Target, a GCN5-type N-acetyltransferase from Actinomycetes (possibly a single domain): MATYTDFPENLATERLRLRPWLPSDAADYRALWAERDPRARHRIGADGRPTVEDMRVWLAANPLGPDPGLGLRPIERRDTGEFVGYCGLIVGQGSFDEPEIAYELAQRAHGHGYATEAGRVVVEAAARTGRRRLWATVREWNTASFRVLAKLDFYDSGRVTPDPVRGDSIWMTRVLD

Starting minibinder, 68 residues: MEDMTLEELKAELRYLISQYFRHGNDDDSPTVADMTDEEYEEFMNEQYEEITEVQKEIKRREEEEARR

The target's site combined a hydrophobic patch around Tyr29, Trp33 and Trp58 with polar surroundings that included Arg36, Arg41, His42, Arg49 and Arg139. The binder met it with two helices and their connecting loop. All structures and outcomes here came from prediction rather than measurement, so real binding may differ. Each round mutated the parent, meaning the best design up to that point.

## Round 1: positions 18 and 20

Mutating Ser18 to Pro and Tyr20 to Met was strongly disfavored by the calculation. In the parent's first helix, Ser18 rested against the target's Pro66, and Tyr20 against its Trp33, Pro50 and Trp58. The variant had no reliable pose. Proline may have disrupted the helix, and methionine lacks tyrosine's flat ring, but their effects could not be separated.

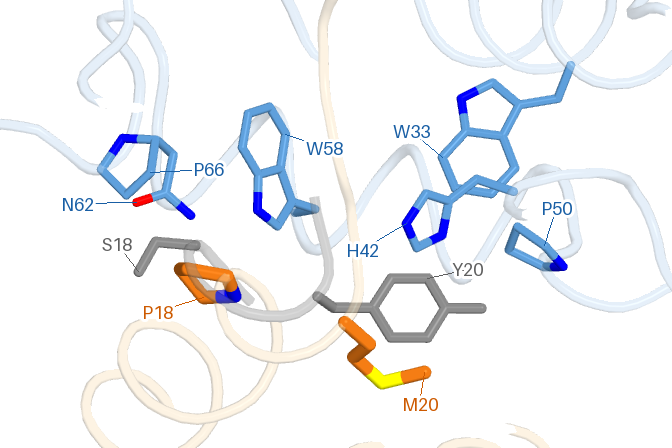
Ser18 to Pro and Tyr20 to Met near the target's Trp33, Trp58 and Pro66, with old side chains gray, new ones orange and target residues blue. Throughout, dashed lines are the polar contacts of just the one model drawn; only those that persist from model to model count as bonds in the text.

## Round 2: positions 14 and 24

With Arg14 to Glu and Gly24 to Pro, the modelled interaction got much weaker. Both lay in the first helix, where Arg14 had grazed the target's Ala61 and Asn62 and the Gly24 backbone had hydrogen-bonded to its Arg36. No dependable placement emerged. Proline's rigid ring may have distorted the end of the helix, though the charge reversal could also have contributed.

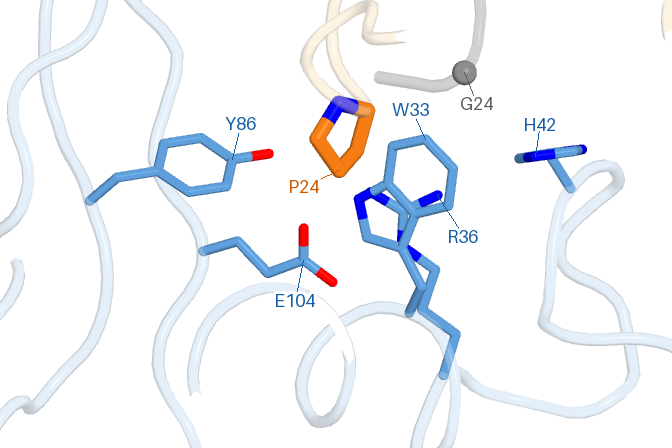
Gly24 to Pro, laid onto the parent's pose, near the target's Trp33, Arg36 and His42.

## Round 3: positions 37, 40 and 44

Asp37 to Gly, Tyr40 to Met and Met44 to Tyr together gave what was expected to be a far weaker binder. In the parent's second helix, Asp37 formed salt bridges with the target's Arg41 and Arg166, Tyr40 lay against its Arg41 and His42, and Met44 also touched His42. The variant could not be placed with confidence, perhaps because this whole patch changed at once.

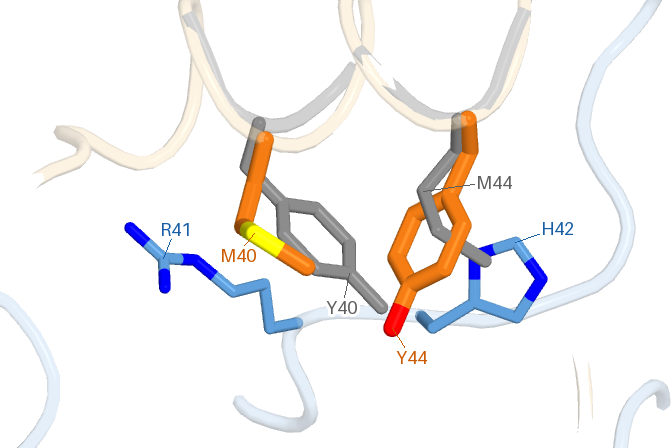
Tyr40 to Met and Met44 to Tyr, laid onto the parent's pose, beside the target's Arg41 and His42.

## Round 4: positions 25, 27 and 29

The calculation favored Asn25 to Leu, Asp27 to Glu and Ser29 to His, and this variant became the parent. At the end of the first helix, Asn25 had hydrogen-bonded to the target's Tyr29, Trp33 and Arg36. Leu25 instead packed against Trp33 and made a backbone hydrogen bond to the target's Arg43.

In the loop, Glu27 kept the salt bridge to the target's Arg139, added one to Arg36 and hydrogen-bonded to the Arg41 backbone. Its extra carbon plausibly helped it reach more partners, although no mutation was tested alone. His29 made no lasting contact.

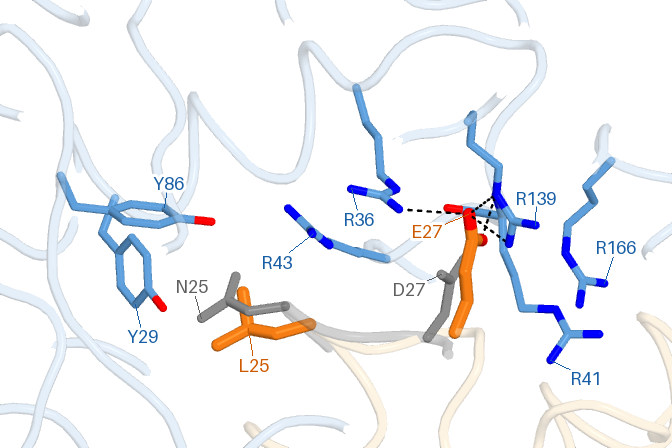
Asn25 to Leu and Asp27 to Glu among the target's Tyr29, Arg36, Arg41, Arg43 and Arg139.

## Round 5: positions 28 and 51

Asp28 to Lys with Ile51 to Leu made the modelled interaction much weaker. The loop's Asp28 had formed a salt bridge with the target's Arg139 and a hydrogen bond with its Ser169. Lys28 lost both and put a positive charge beside Arg139, which probably outweighed any relief from removing an acid near the target's Asp163. In the second helix, Leu51 also gave up isoleucine's packing against the target's Trp58.

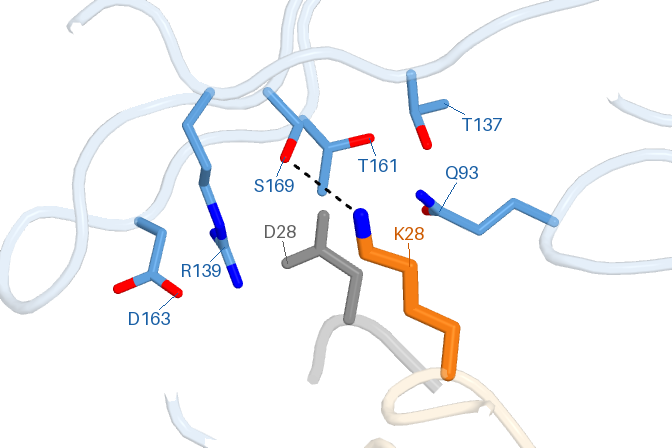
Asp28 to Lys near the target's Gln93, Arg139, Asp163 and Ser169.

## Round 6: positions 25, 27 and 28

A variant with Leu25 to Asn, Glu27 to Pro and Asp28 to Tyr was expected to be a weaker binder. Asn25 recovered its original hydrogen bonds, and Tyr28 packed against the target's Arg41, Gln93 and Arg139, hydrogen-bonding to the last. However, the salt bridges from binder positions 27 and 28 were gone. Neutral contacts appeared to be a poor substitute for acids among these arginines.

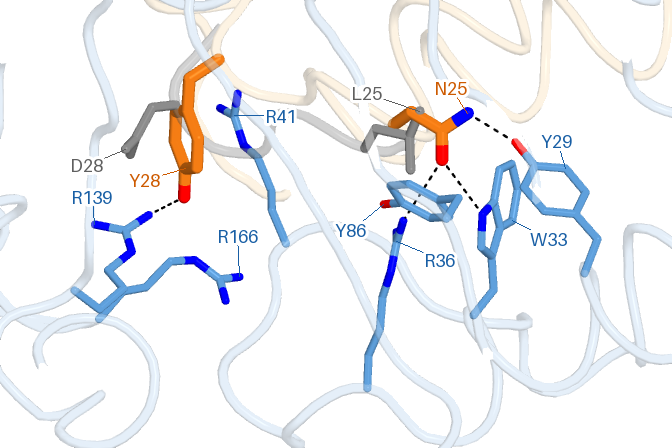
Leu25 to Asn and Asp28 to Tyr near the target's Trp33, Arg36, Arg41 and Arg139.

## Round 7: positions 40 and 55

Tyr40 to Glu and Gln55 to Met were heavily disfavored by the calculation. Tyr40 had lain against the target's Arg41, while Gln55, farther along the second helix, only brushed its Val57 and Trp58. No trustworthy pose remained. An acid near arginine might seem attractive, but the ring's packing may have mattered more. Both variants lacking Tyr40 had fared badly, though each carried other mutations.

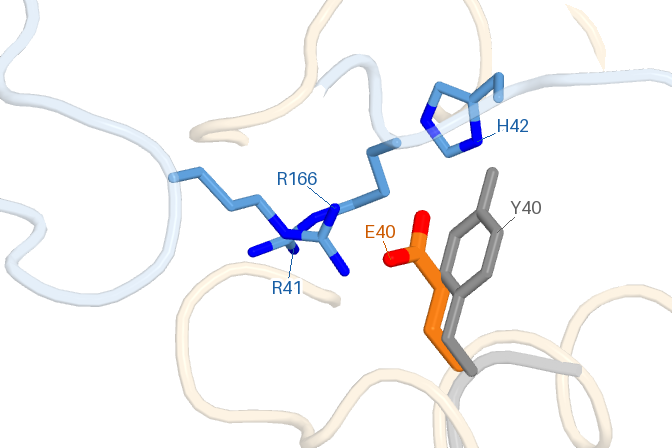
Tyr40 to Glu beside the target's Arg41, His42 and Arg166.

## Round 8: position 24

The modelled interaction got stronger with Gly24 to Ala alone, and the mutation was carried forward. Glycine had offered only a backbone hydrogen bond, by then to the target's Arg43. Ala24 bonded to Arg36 instead and set its methyl group against the target's Trp33 and His42. The binder's Tyr20 and Tyr40 also gained contacts with His42, while Leu25 lost its own with Trp33 and Arg43. The methyl probably filled a small gap, and alanine also suits a helix better than glycine or proline.

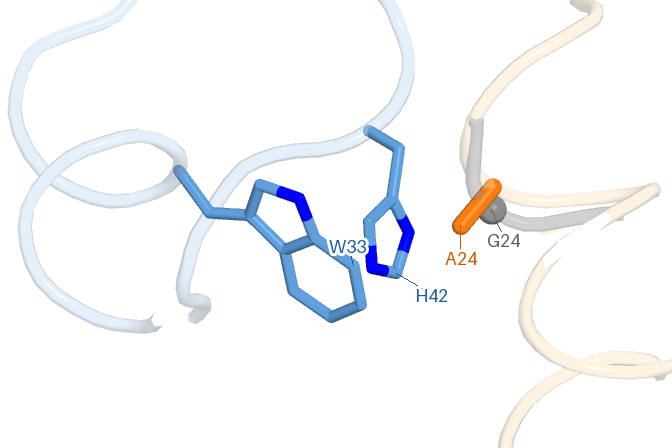
Gly24 to Ala beside the target's Trp33 and His42.

## Round 9: positions 18 and 32

Ser18 to Ala and Val32 to Ile produced a design expected to be a stronger binder, which became the parent. Ala18 touched the target's Pro66 as serine had, and the loop's Ile32 kept valine's backbone hydrogen bond to the target's Arg41. The contacts therefore did little to explain the gain. Alanine's preference for helices was one possible contribution.

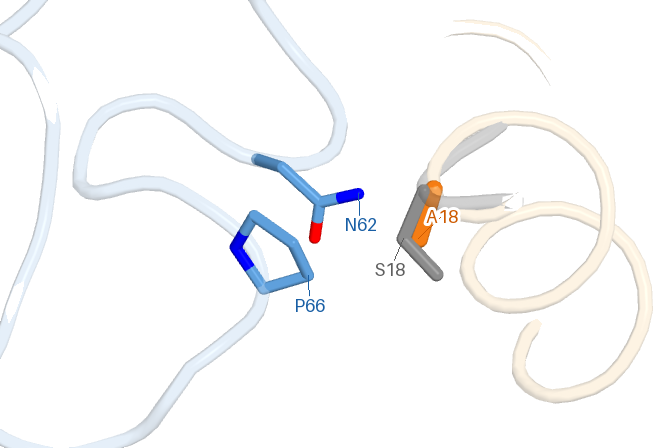
Ser18 to Ala near the target's Asn62 and Pro66.

## Round 10: positions 17 and 49

After Ile17 to Thr and Glu49 to Ala, the modelled interaction was far weaker. In the first helix, Thr17 still touched the target's Trp58 and added a hydrogen bond to its Asn62, but offered less hydrophobic surface. In the second, Ala49 lost the salt bridge to the target's Arg49. Either loss could have outweighed the new bond.

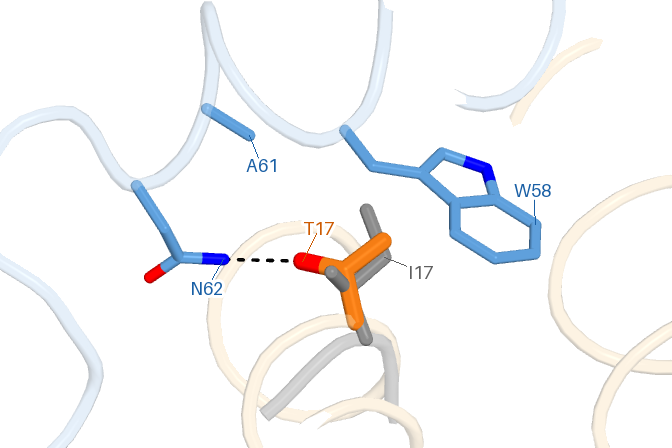
Ile17 to Thr near the target's Trp58, Ala61 and Asn62.

## Round 11: positions 33, 48 and 55

The calculation disfavored the combination of Ala33 to Thr, Tyr48 to Leu and Gln55 to Arg. The loop's Thr33 lost a backbone hydrogen bond to the target's Arg166. In the second helix, Leu48 kept contact with the target's Arg49 and Pro50 but lost tyrosine's contacts with Asp54 and Trp58. Arg55 formed a salt bridge with that Asp54, and the binder shifted, taking Ile17 off the target's Trp58 and Ala18 off its Pro66.

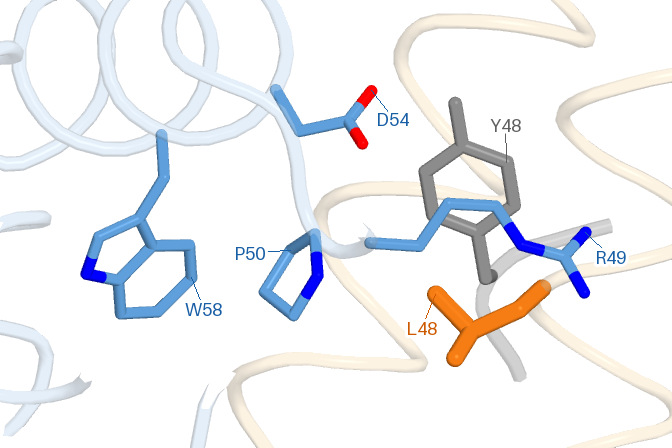
Tyr48 to Leu near the target's Arg49, Pro50, Asp54 and Trp58.

## Round 12: position 55

Gln55 to Lys on its own was expected to give a much weaker binder. Like arginine, lysine paired with the target's Asp54, and the pose shifted with the same losses at Trp58 and Pro66. This suggested that a positive charge here drew the binder away from better packing, so a new salt bridge could cost more than it gave. The contacts did not explain why the previous variant suffered less.

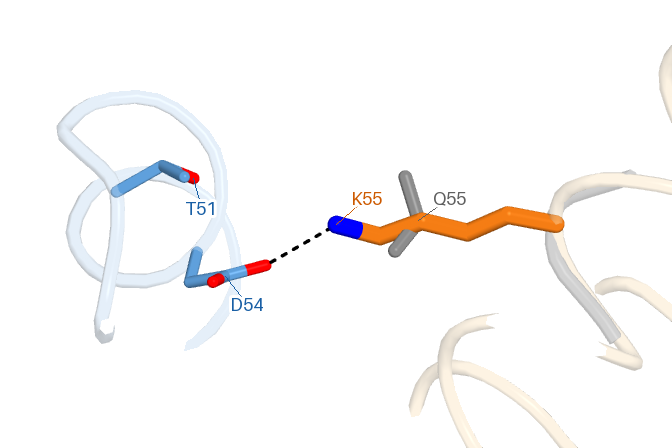
Gln55 to Lys near the target's Thr51 and Asp54, with the parent laid onto the new pose.

## Round 13: position 48

Changing only Tyr48 to Asp was strongly disfavored by the calculation. Tyrosine had spanned the target's Arg49, Pro50, Asp54 and Trp58 and donated a hydrogen bond to Asp54. The variant had no credible pose. Aspartate presumably removed that broad packing while bringing a negative charge near another acid.

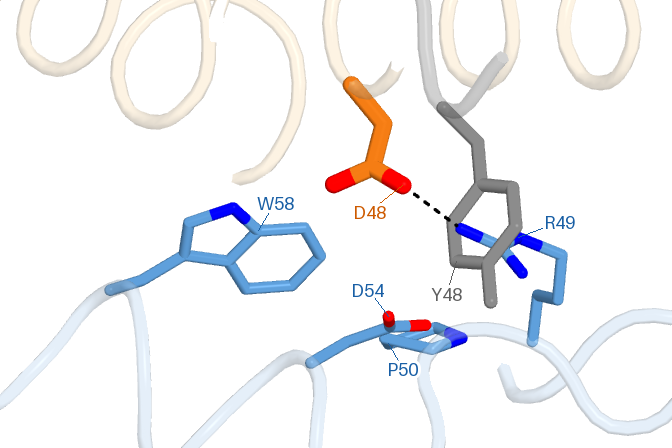
Tyr48 to Asp among the target's Arg49, Pro50, Asp54 and Trp58.

## Round 14: position 21

Phe21 to Met weakened the modelled interaction. From the first helix, phenylalanine had contacted the target's Tyr29, Trp33, Met55 and Trp58. Methionine kept the three aromatic partners but lost Met55. A flexible hydrophobic chain apparently filled this pocket less well than a rigid ring.

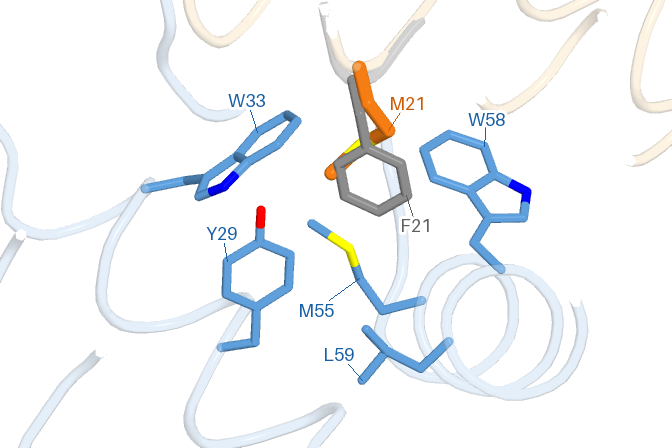
Phe21 to Met among the target's Tyr29, Trp33, Met55, Trp58 and Leu59.

## Round 15: positions 52 and 55

Thr52 to Ala with Gln55 to Trp was favored by the calculation, and both mutations were kept. Position 52 made no persistent target contact before or after. Trp55 packed against the target's Val57, which glutamine had only skimmed. A large uncharged ring plausibly suited that surface, though alanine may also have helped by stabilizing the second helix.

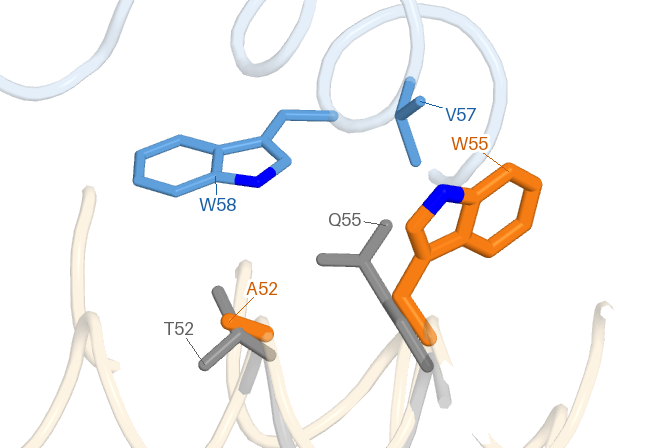
Thr52 to Ala and Gln55 to Trp near the target's Val57 and Trp58.

## The resulting design

The round 15 variant was the best overall. It had a confidently predicted interface and was expected to be a far stronger binder than the start. It carried Ser18 to Ala, Gly24 to Ala, Asn25 to Leu, Asp27 to Glu, Ser29 to His, Val32 to Ile, Thr52 to Ala and Gln55 to Trp.

Final sequence: MEDMTLEELKAELRYLIAQYFRHALDEDHPTIADMTDEEYEEFMNEQYEEIAEVWKEIKRREEEEARR

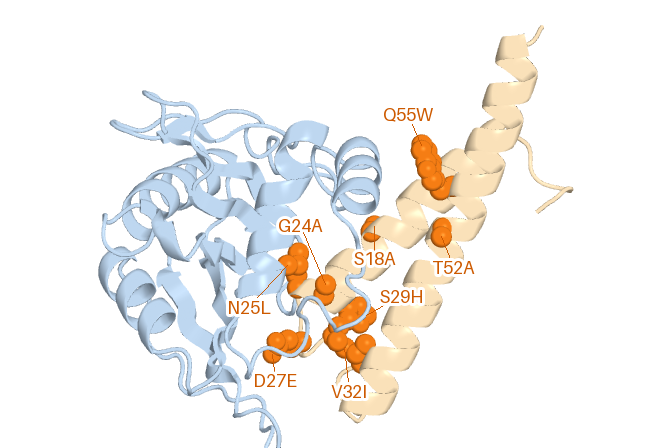
The final complex, with the target pale blue, the binder pale orange and side chains that differ from the start as orange spheres.

## What the predictions favored

Single mutations gave the clearest guidance. The predictions favored aromatic rings at binder positions 21 and 48, with phenylalanine in the target's Tyr29, Trp33 and Trp58 pocket and tyrosine bridging its Pro50, Asp54 and Trp58. They also favored a small alanine at 24, against the target's Trp33 and His42.

Combined mutations pointed less directly to hydrophobic packing from the binder's Ile17, Tyr20 and Ile51 on the target's Trp58, from Tyr40 on its Arg41 and His42, and from Trp55 on its Val57. They likewise supported acids at binder positions 27 and 28 facing the target's Arg139, and at 49 facing its Arg49.

The changes to avoid, by these calculations, were a positive charge at binder position 55, aspartate at 48 and methionine at 21, and probably also lysine at 28 and proline within the first helix.